# Side-chain swaps in a minibinder for a Rhodococcus hemerythrin-like protein

The target, a hemerythrin-like domain-containing protein from Rhodococcus: MTTPTAHTTRPDTREMVVVHNCFRRQFAALPALVRRVPAGDTARAGEVVTFFEELATALHHHHSSEDDLLWPKLLDRAPTDAALVLRMEEQHERISELLSLARTQGAAFTADAVDGEPLAKTLTALSDALCEHLAEEERHILPMAEQFMTLAEWQEMGDRGRASIPKDRLLVFLGFILQGATPEERRMFLSEMPFAARMAWSILGRRAFRKDYRRIYRTEPAAF

The starting design, a minibinder of 93 residues: SREEDKAESRAAYRRLEAAFERTLALAAQGTPDAIAMSIIRALRLKYRARVNRDWFRDLLTADGIDADDDPDFDGLSELLRRIERAIRELEAL

Predicted starting complex, target first:
């Protein structure tokens, strides 16, 4: 009796790279969104800061799921790589510090919309730290996850991440994720989602995403 | 919701506290390998405890609550201080 291939029981980590690219794109865009807020326009400052806070919460939960469900398993199953896992946790801590600072600066900025530069500089530092962290994680951690995680364990992380997003925001987040993906990546990512979520996307999702994108970015998103 | 996130943060605190107690028990074995592993585990717990404490503070602040007056925040802060102290003591061995 032949054993099943690794491909039938192993995580496909490409889905995480698609999510990472969404975070890269959105956090990279935030400094300019802040700088473009006209002085005194507290309504626009509120829109931009609320979007940042939504992204920050999503990123916190993404990292929290790795902290809870990924690192312990890698340390148990690949103990010679403990220094790598510690470095990843240190990077999560640094990003968390920058997120907290940006939240404080965002609250101050929304009060009068007079000076967004402190927030914009913190968001720039955050984007740089995030890009460095995600690149190292993709290079070193994702191959370990494919080797040492079961498909069921990997799917638990994905489910946890999806569950952390408010239900009325799922389609918008899915739109931001898929916007930068190739057609093959979109098909793969959608196939990993529950049937109900795929149906909601096919019926309503592009319209919900475009509406929210225009509100946030004040322009049309690229078609996909 | 924010209340669900606060509850999750409190649950994470309890798990981190339990993991820290297990780390102290490992260190008590006293062998070089047990001490070395305990330092690694304590460093991991420190980073996660700080992230969780800061997250809980952010949640309180969003609700207009002063974290310095919140007993759960006090508990999260004390756990972090305990872990930091343990690391210093273990590294001195």
């Amino acid at each position: 009796m032949t054993t099943p291939t690794a491909h039938t029981t192993r995580p496909d980590t490409r889905e995480m790279v698609v999510v990472h690219n969404c975070f890269r794109r959105q956090f990279a865009a935030l400094p300019a969104l802040v700088r473009r807020v006209p002085a005194g326009d507290t309504a626009r400052a509120g829109e931009v800061v609320t979007f940042f806070e939504e992204l920050a919460t999503a990123l916190h939960h993404h990292h929290s799921s790795e902290d809870d469900l990924l690192w312990p398993k890698l340390l148990d199953r690949a103990p010679t790589d403990a220094a790598l896992v510690l470095r990843m946790e240190e990077q999560h801590e640094r990003i968390s510090e920058l997120l907290s600072l940006a939240r404080t600066q965002g609250a101050a900025f929304t009060a009068d919309a007079v000076d967004g530069e402190p927030l914009a500089k913190t968001l720039t530092a955050l984007s740089d730290a995030l890009c460095e962290h995600l690149a190292e994680e993709e290079r070193h951690i994702l191959p370990m996850a494919e080797q040492f995680m079961t498909l069921a364990e990997w799917q638990e992380m994905g489910d946890r991440g999806r569950a952390s997003i408010p239900k009325d925001r799922l389609l918008v987040f899915l739109g931001f994720i898929l916007q930068g993906a190739t057609p093959e990546e979109r098909r793969m990512f959608l196939s990993e989602m529950p049937f109900a979520a795929r149906m909601a996307w096919s019926i309503l999702g592009r319209r919900a995403f475009r509406k929210d994108y225009r509100r946030i970015y004040r322009t049309e998103p690229a078609a996909f | 919701s924010r209340e669900e996130d606060k509850a999750e943060s409190r649950a994470a605190y309890r798990r981190l506290e339990a993991a820290f107690e297990r780390t102290l028990a490992l260190a008590a074995q006293g062998t070089p390998d047990a001490i070395a592993m305990s330092i690694i585990r304590a460093l991991r717990l420190k980073y996660r405890a700080r992230v969780n404490r800061d997250w809980f503070r952010d949640l309180l602040t969003a609700d207009g609550i002063d974290a310095d007056d919140d007993p759960d925040f006090d508990g999260l802060s004390e756990l972090l201080r305990r872990i930091e102290r343990a690391i210093r003591e273990l590294e001195a061995l």

The site is mostly helical and rich in acidic side chains, including the target's D67, D68, E89, E90, E93 and E97. Toward one end, target residues L75 and L86 offer a nonpolar surface. Toward the other lie its T57, H60, S100 and R103. The binder lays its second helix along this site, with its first helix alongside.

All structures and binding outcomes here are computed predictions, and none has been measured. Each step makes a swap in the best design so far, called the parent, and the variant is ranked against that parent.

## The acidic middle and its neighbors

Step 1 makes the swap R48N in the binder's second helix, where R48 forms a salt bridge with target D68. The variant ranks far worse and is set aside. It has no reliable placement on the target, so its contacts cannot be read. Asparagine is neutral and much shorter than arginine, and probably lacks both the charge and the reach to pair with the carboxylate.

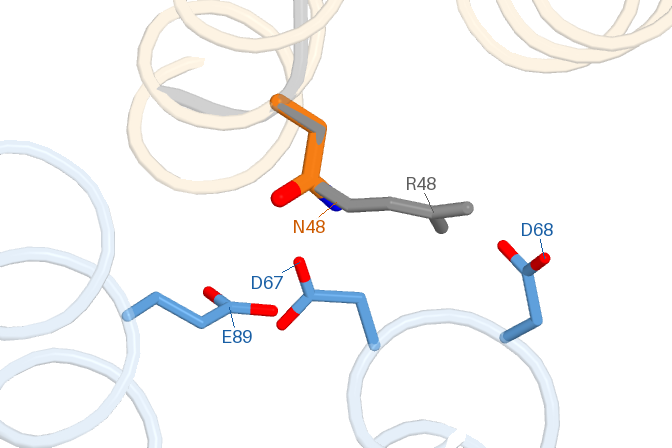
R48N overlaid on the parent's pose near target D67, D68 and E89, with the old side chain in gray, the new one in orange and target residues in blue. Here and below, any dashes link polar atoms that lie close in one sampled model; a bond that most other predictions lack is treated as absent in the text.

Step 2 tries V51F, one helical turn along, where the binder's valine rests against target E93 and S96. Predicted binding is far weaker, and the parent keeps V51. No convincing complex emerges. A plausible reason is that the helices approach too closely here to admit a phenyl ring without shifting.

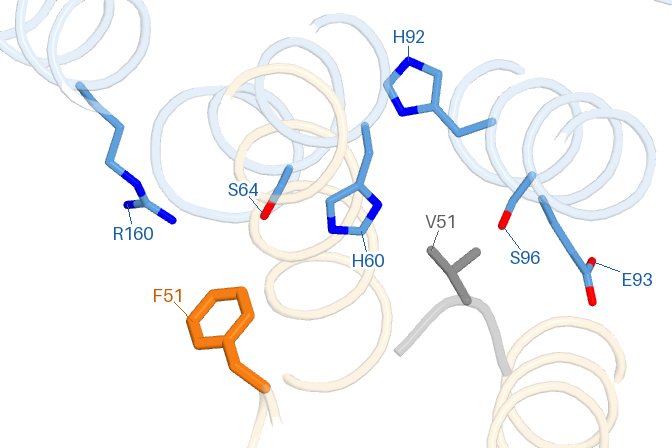
V51F overlaid on the parent's pose, among target H60, S64, H92, E93, S96 and R160.

Step 3 moves to the binder's first helix with D5S. The aspartate only grazes target H61. The swap is predicted to weaken binding greatly, so D5 stays. The binder's position becomes uncertain, a larger effect than so slight a contact can explain.

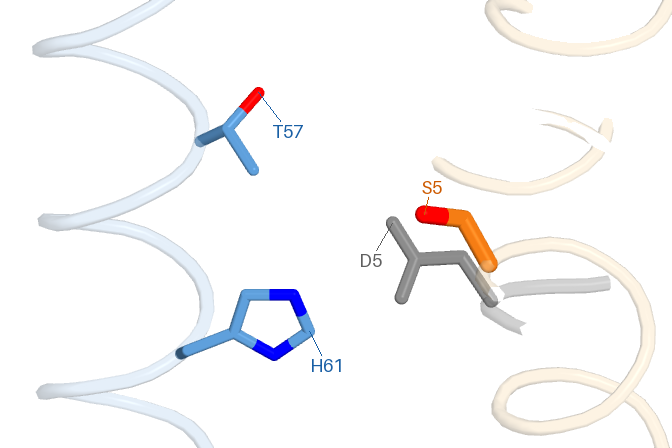
D5S beside target T57 and H61.

## Opposite the target's L86

Step 4 is L43I, at a position in the binder's second helix where leucine leans on target L86. This variant ranks far worse, with no dependable bound arrangement, and is dropped. Isoleucine matches leucine in size and nonpolar character but branches next to the backbone. That shape may fit this stretch of helix poorly.

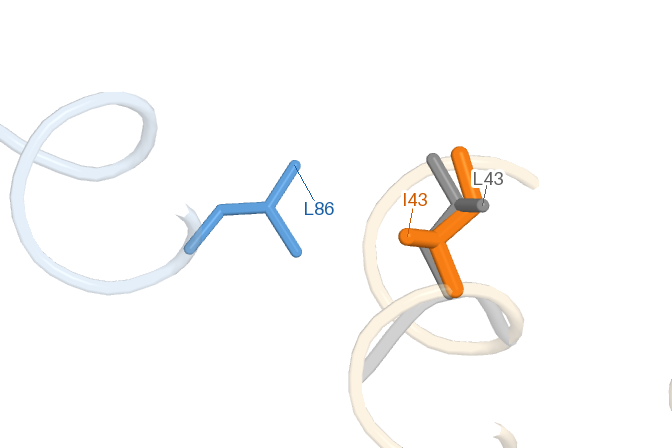
L43I overlaid on the parent's pose, opposite target L86.

Step 5, L43G, removes the side chain that meets target L86 altogether. Predicted binding is much weaker, and the parent is unchanged. The model cannot settle on a placement for this variant. Glycine makes the backbone more flexible, so a less stable helix may matter as much as the missing contact.

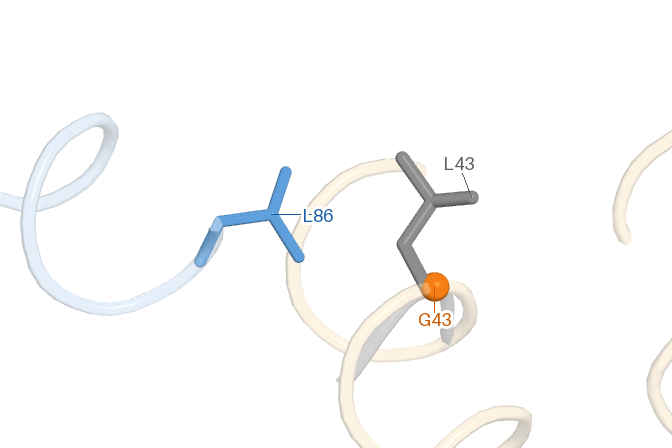
L43G overlaid on the parent's pose, with target L86.

## From the glutamates to the target's H60

Step 6 introduces R50N. The binder's R50 lies against target E93 and forms salt bridges with both E93 and E97. The variant ranks far below the parent, which keeps its arginine. No trustworthy complex is found. As at binder position 48, the likely cost is the loss of a long, positive side chain facing an acidic surface.

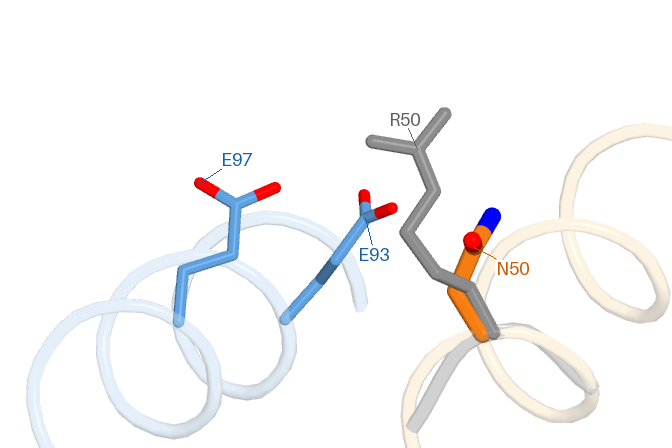
R50N overlaid on the parent's pose, facing target E93 and E97.

Step 7 makes the swap W55G. The binder's tryptophan covers target T57 and H60 and forms a hydrogen bond with H60. The swap is predicted to weaken binding sharply and is not kept. The binder is left without a well-defined position, probably because glycine supplies neither the broad surface of the indole ring nor its hydrogen-bonding NH.

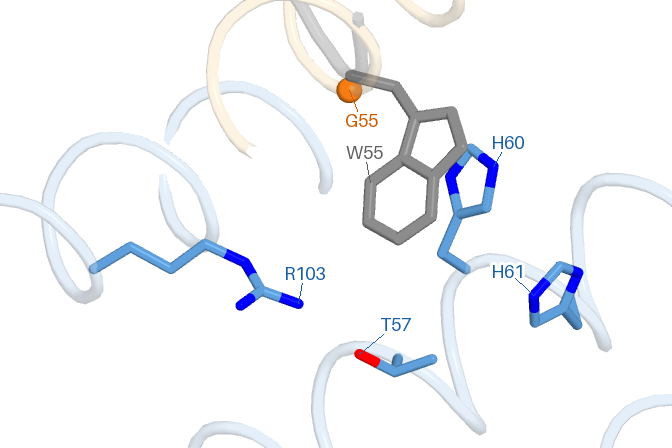
W55G overlaid on the parent's pose, near target T57, H60, H61 and R103.

## The early turns of the second helix

Step 8 returns to the binder leucine that touches target L86, this time with L43K. The variant ranks better and becomes the parent. K43 makes no persistent contact with the target in this model, so direct contacts do not explain the gain. One reading fits all the swaps at this position: lysine, like leucine, suits a helix better than isoleucine or glycine does, and it also brings positive charge near an acidic target.

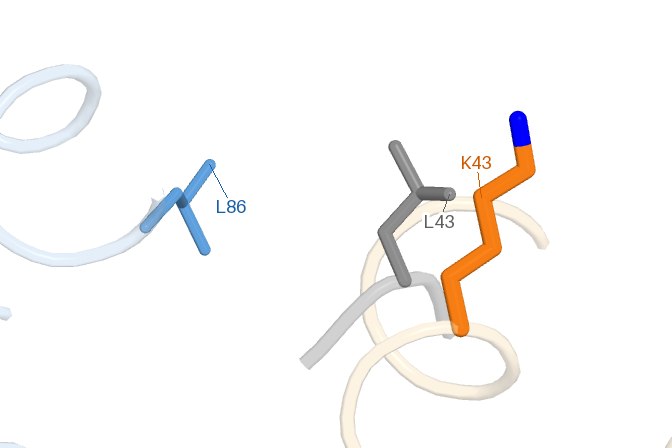
L43K opposite target L86.

Step 9 adds R41Y to the parent carrying K43. The binder's R41 has no lasting contact with the target. Predicted binding is stronger, and Y41 is carried forward. The tyrosine has no regular partner at this stage either, but binder R44 gains a hydrogen bond to the backbone of target D67. The benefit may therefore be indirect, through a small adjustment in how the helix sits.

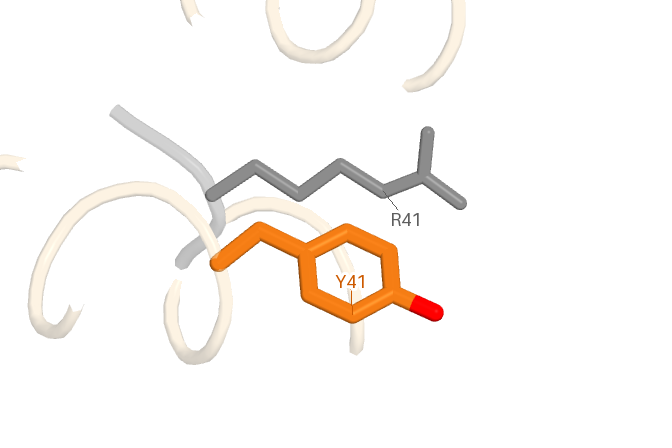
R41Y on the binder, with no target residue near enough to be drawn.

## The surface around the target's H60, S96 and R103

Step 10 tests W55L in the parent carrying Y41 and K43, where the binder's W55 lies against target H60 and hydrogen-bonds to it. The variant ranks far worse and is discarded. Its placement on the target is unreliable. Leucine is nonpolar but has no flat ring or side-chain hydrogen-bond donor, which suggests that hydrophobicity alone is not enough here.

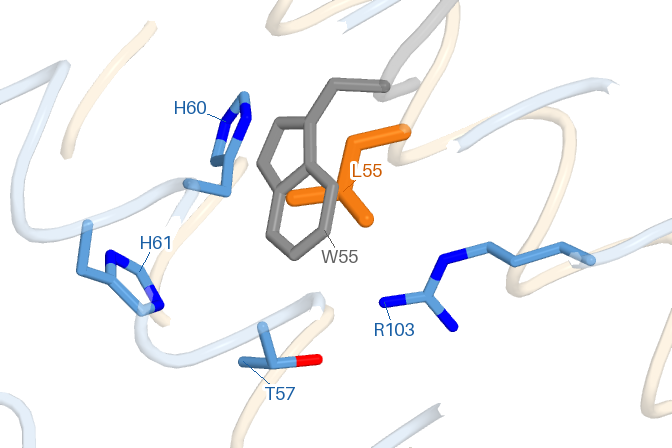
W55L near target T57, H60, H61 and R103.

Step 11 repeats V51F in this newer parent, whose valine still sits against target E93 and S96. Predicted binding is again far weaker, and V51 remains. This time the contacts can be read: F51 touches target H60, H63, S64, H92 and S96. It no longer meets target E93, however, and binder R48 loses a hydrogen bond to the backbone of target D67. The ring probably nudges the helix out of its preferred position, so touching more of the target need not mean fitting it better.

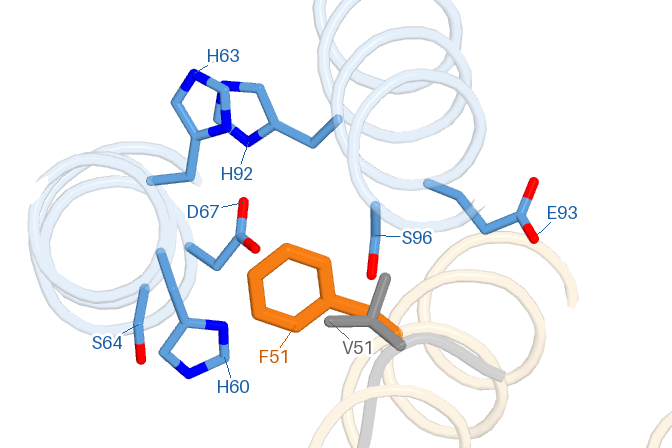
V51F among target H60, H63, S64, D67, H92, E93 and S96.

Step 12 is D58N, farther along the binder's second helix. In the parent, D58 nestles against target S100 and R103, with a hydrogen bond to the serine and a salt bridge to the arginine. The swap is predicted to weaken binding by a large margin, so D58 is retained. N58 preserves the packing and the hydrogen bond but loses the salt bridge. Since the two side chains have nearly the same shape, the missing negative charge is the likeliest cause.

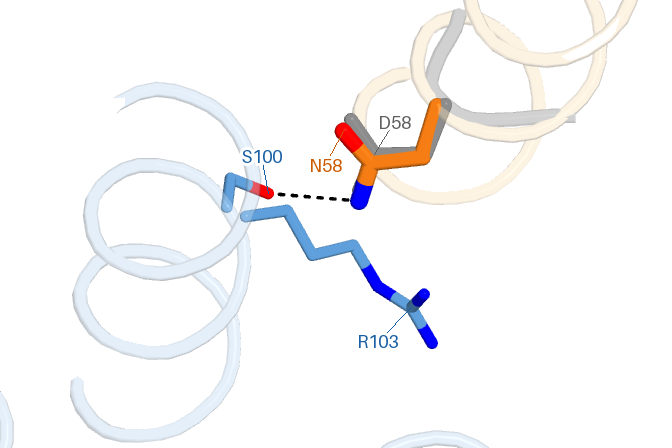
D58N beside target S100 and R103.

Step 13 tries W55H, placing a smaller aromatic ring where the binder's tryptophan contacts and hydrogen-bonds to target H60. It ranks far worse, and the parent stands. No clear bound position is predicted. Histidine can donate a hydrogen bond, but it may be too small or too polar to stand in for the indole.

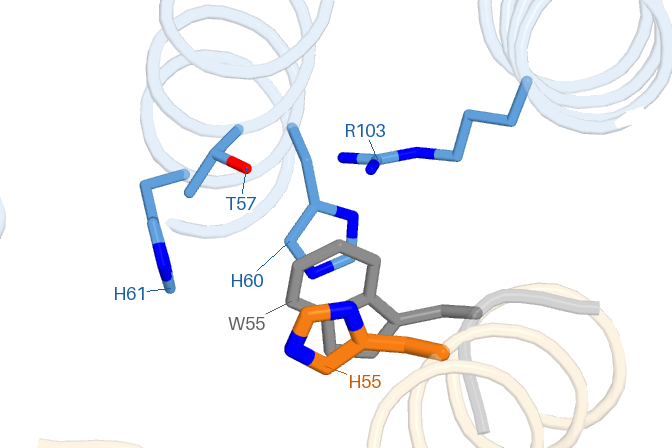
W55H with target T57, H60, H61 and R103.

Step 14, W55A, cuts the same partner of target H60 down to a methyl group. Predicted binding is much weaker, the complex is poorly defined, and W55 stays. Alanine favors helices, so backbone flexibility is unlikely to be the whole explanation for the earlier glycine result. Taken together, the glycine, leucine, histidine and alanine variants point to a need for tryptophan's combination of size, flatness and hydrogen bonding.

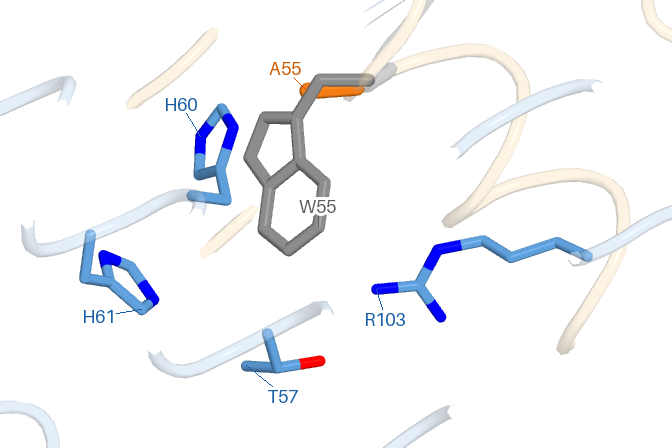
W55A overlaid on the parent's pose, beside target T57, H60, H61 and R103.

## Around the target's E89

Step 15 makes the swap R44S. The binder's R44 stretches across target L75 and E89, forms a salt bridge with E89, and hydrogen-bonds to the backbone of target D67. The swap is predicted to strengthen binding greatly, and S44 joins Y41 and K43 in the parent.

The serine hydrogen-bonds to target E89, and new contacts appear elsewhere. Binder M37 meets P79 in a target loop, while binder R15, on the first helix, forms a salt bridge with target D68. R15 also comes close to the like charge of target R160. A reasonable inference is that the bulky arginine, for all its contacts, keeps other parts of the binder from settling onto the target. Serine may allow that closer fit while still offering the glutamate a polar partner.

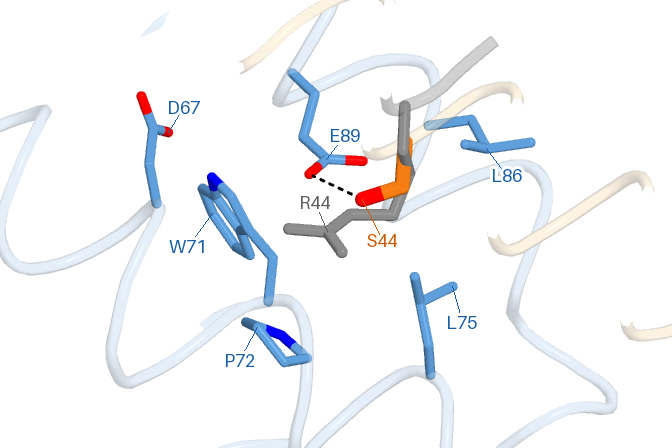
R44S among target D67, W71, P72, L75, L86 and E89.

Step 16 applies Y47A to this parent. The binder's tyrosine lies across target E89, E90 and E93. The variant ranks about the same, so the parent keeps Y47. A47 still touches target E89 and E93, although the contact with E90 disappears and binder I40 loses touch with target L75. The aromatic ring appears to add little overall.

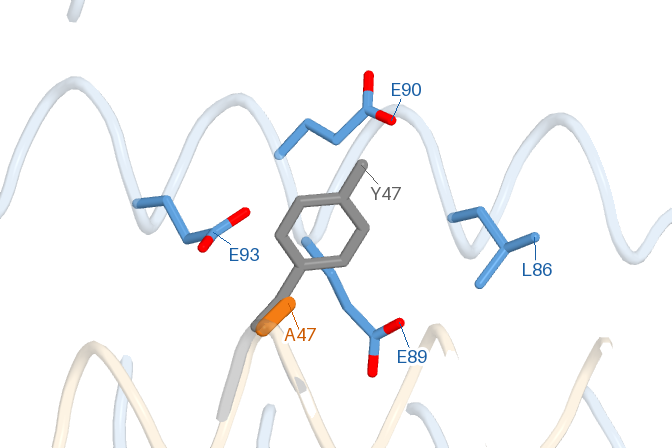
Y47A facing target L86, E89, E90 and E93.

Step 17 tries Y47T, replacing the same tyrosine over target E89, E90 and E93. Predicted binding is essentially unchanged, and the swap is not carried forward. T47 contacts target E89 and E93. Binder R48 now rests against target E89, while binder R50 and W55 lose their packing against target E93 and T57, respectively. These shifts may offset one another, and together with the alanine result they suggest a tolerant position.

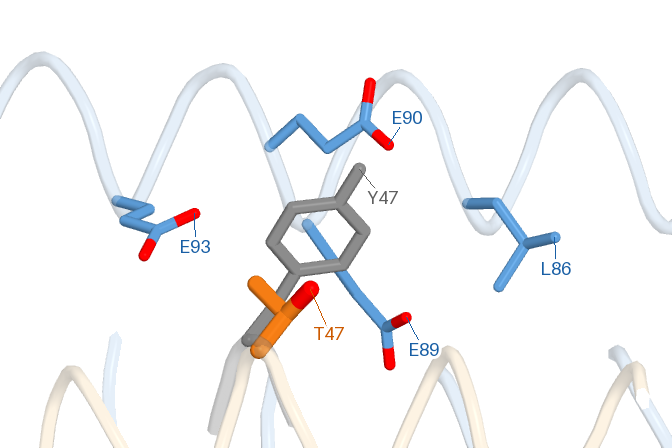
Y47T facing target L86, E89, E90 and E93.

## The interface as a whole

The best design of the series carries R41Y, L43K and R44S, and it ranks far better than the start.

Its sequence: SREEDKAESRAAYRRLEAAFERTLALAAQGTPDAIAMSIIYAKSLKYRARVNRDWFRDLLTADGIDADDDPDFDGLSELLRRIERAIRELEAL

The interface of this design is predicted with confidence. Binder Y41 now lies against target L75 and hydrogen-bonds to target D76, and binder K43 rests on target L86, although neither has a steady partner when first introduced. From the binder's first helix, D5 hydrogen-bonds to target H61 and R15 pairs with target D68. Possible repulsions remain between binder E8 and target D68, and between binder R15 and target R160.

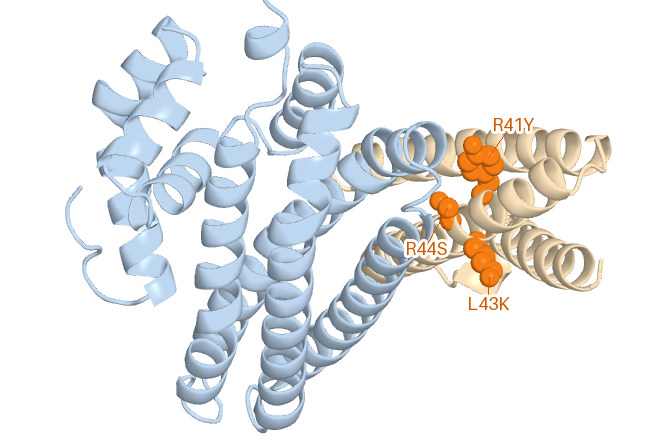
The final complex, with the target in pale blue, the binder in pale orange, and the side chains changed by R41Y, L43K and R44S as orange spheres.

## What this target wants from a binder

The predictions favor a helix whose charges complement the site. Binder positions 48 and 50 call for long, positive side chains facing target D68 and E93, while position 58 prefers a negative one near target S100 and R103. Neutral asparagine ranks far worse at each. The predictions also favor tryptophan at binder position 55, against target T57 and H60, and a compact side chain such as valine at 51. Aspartate is preferred to serine at binder position 5, for reasons the contacts leave unclear.

Toward the target's leucines, the favored binder has a small, polar serine at 44 to meet target E89, a tyrosine at 41 and a helix-compatible lysine at 43. Position 47 is permissive, with tyrosine, alanine and threonine ranking about equally.

The changes to avoid in the binder, on these predictions, are neutralizing 48, 50 or 58, shrinking W55, putting a bulky ring at 51, and using glycine or isoleucine at 43. Charge pairing also has limits: at position 44, the predictions favor a small hydrogen-bonding side chain over an arginine, even though the arginine makes a salt bridge.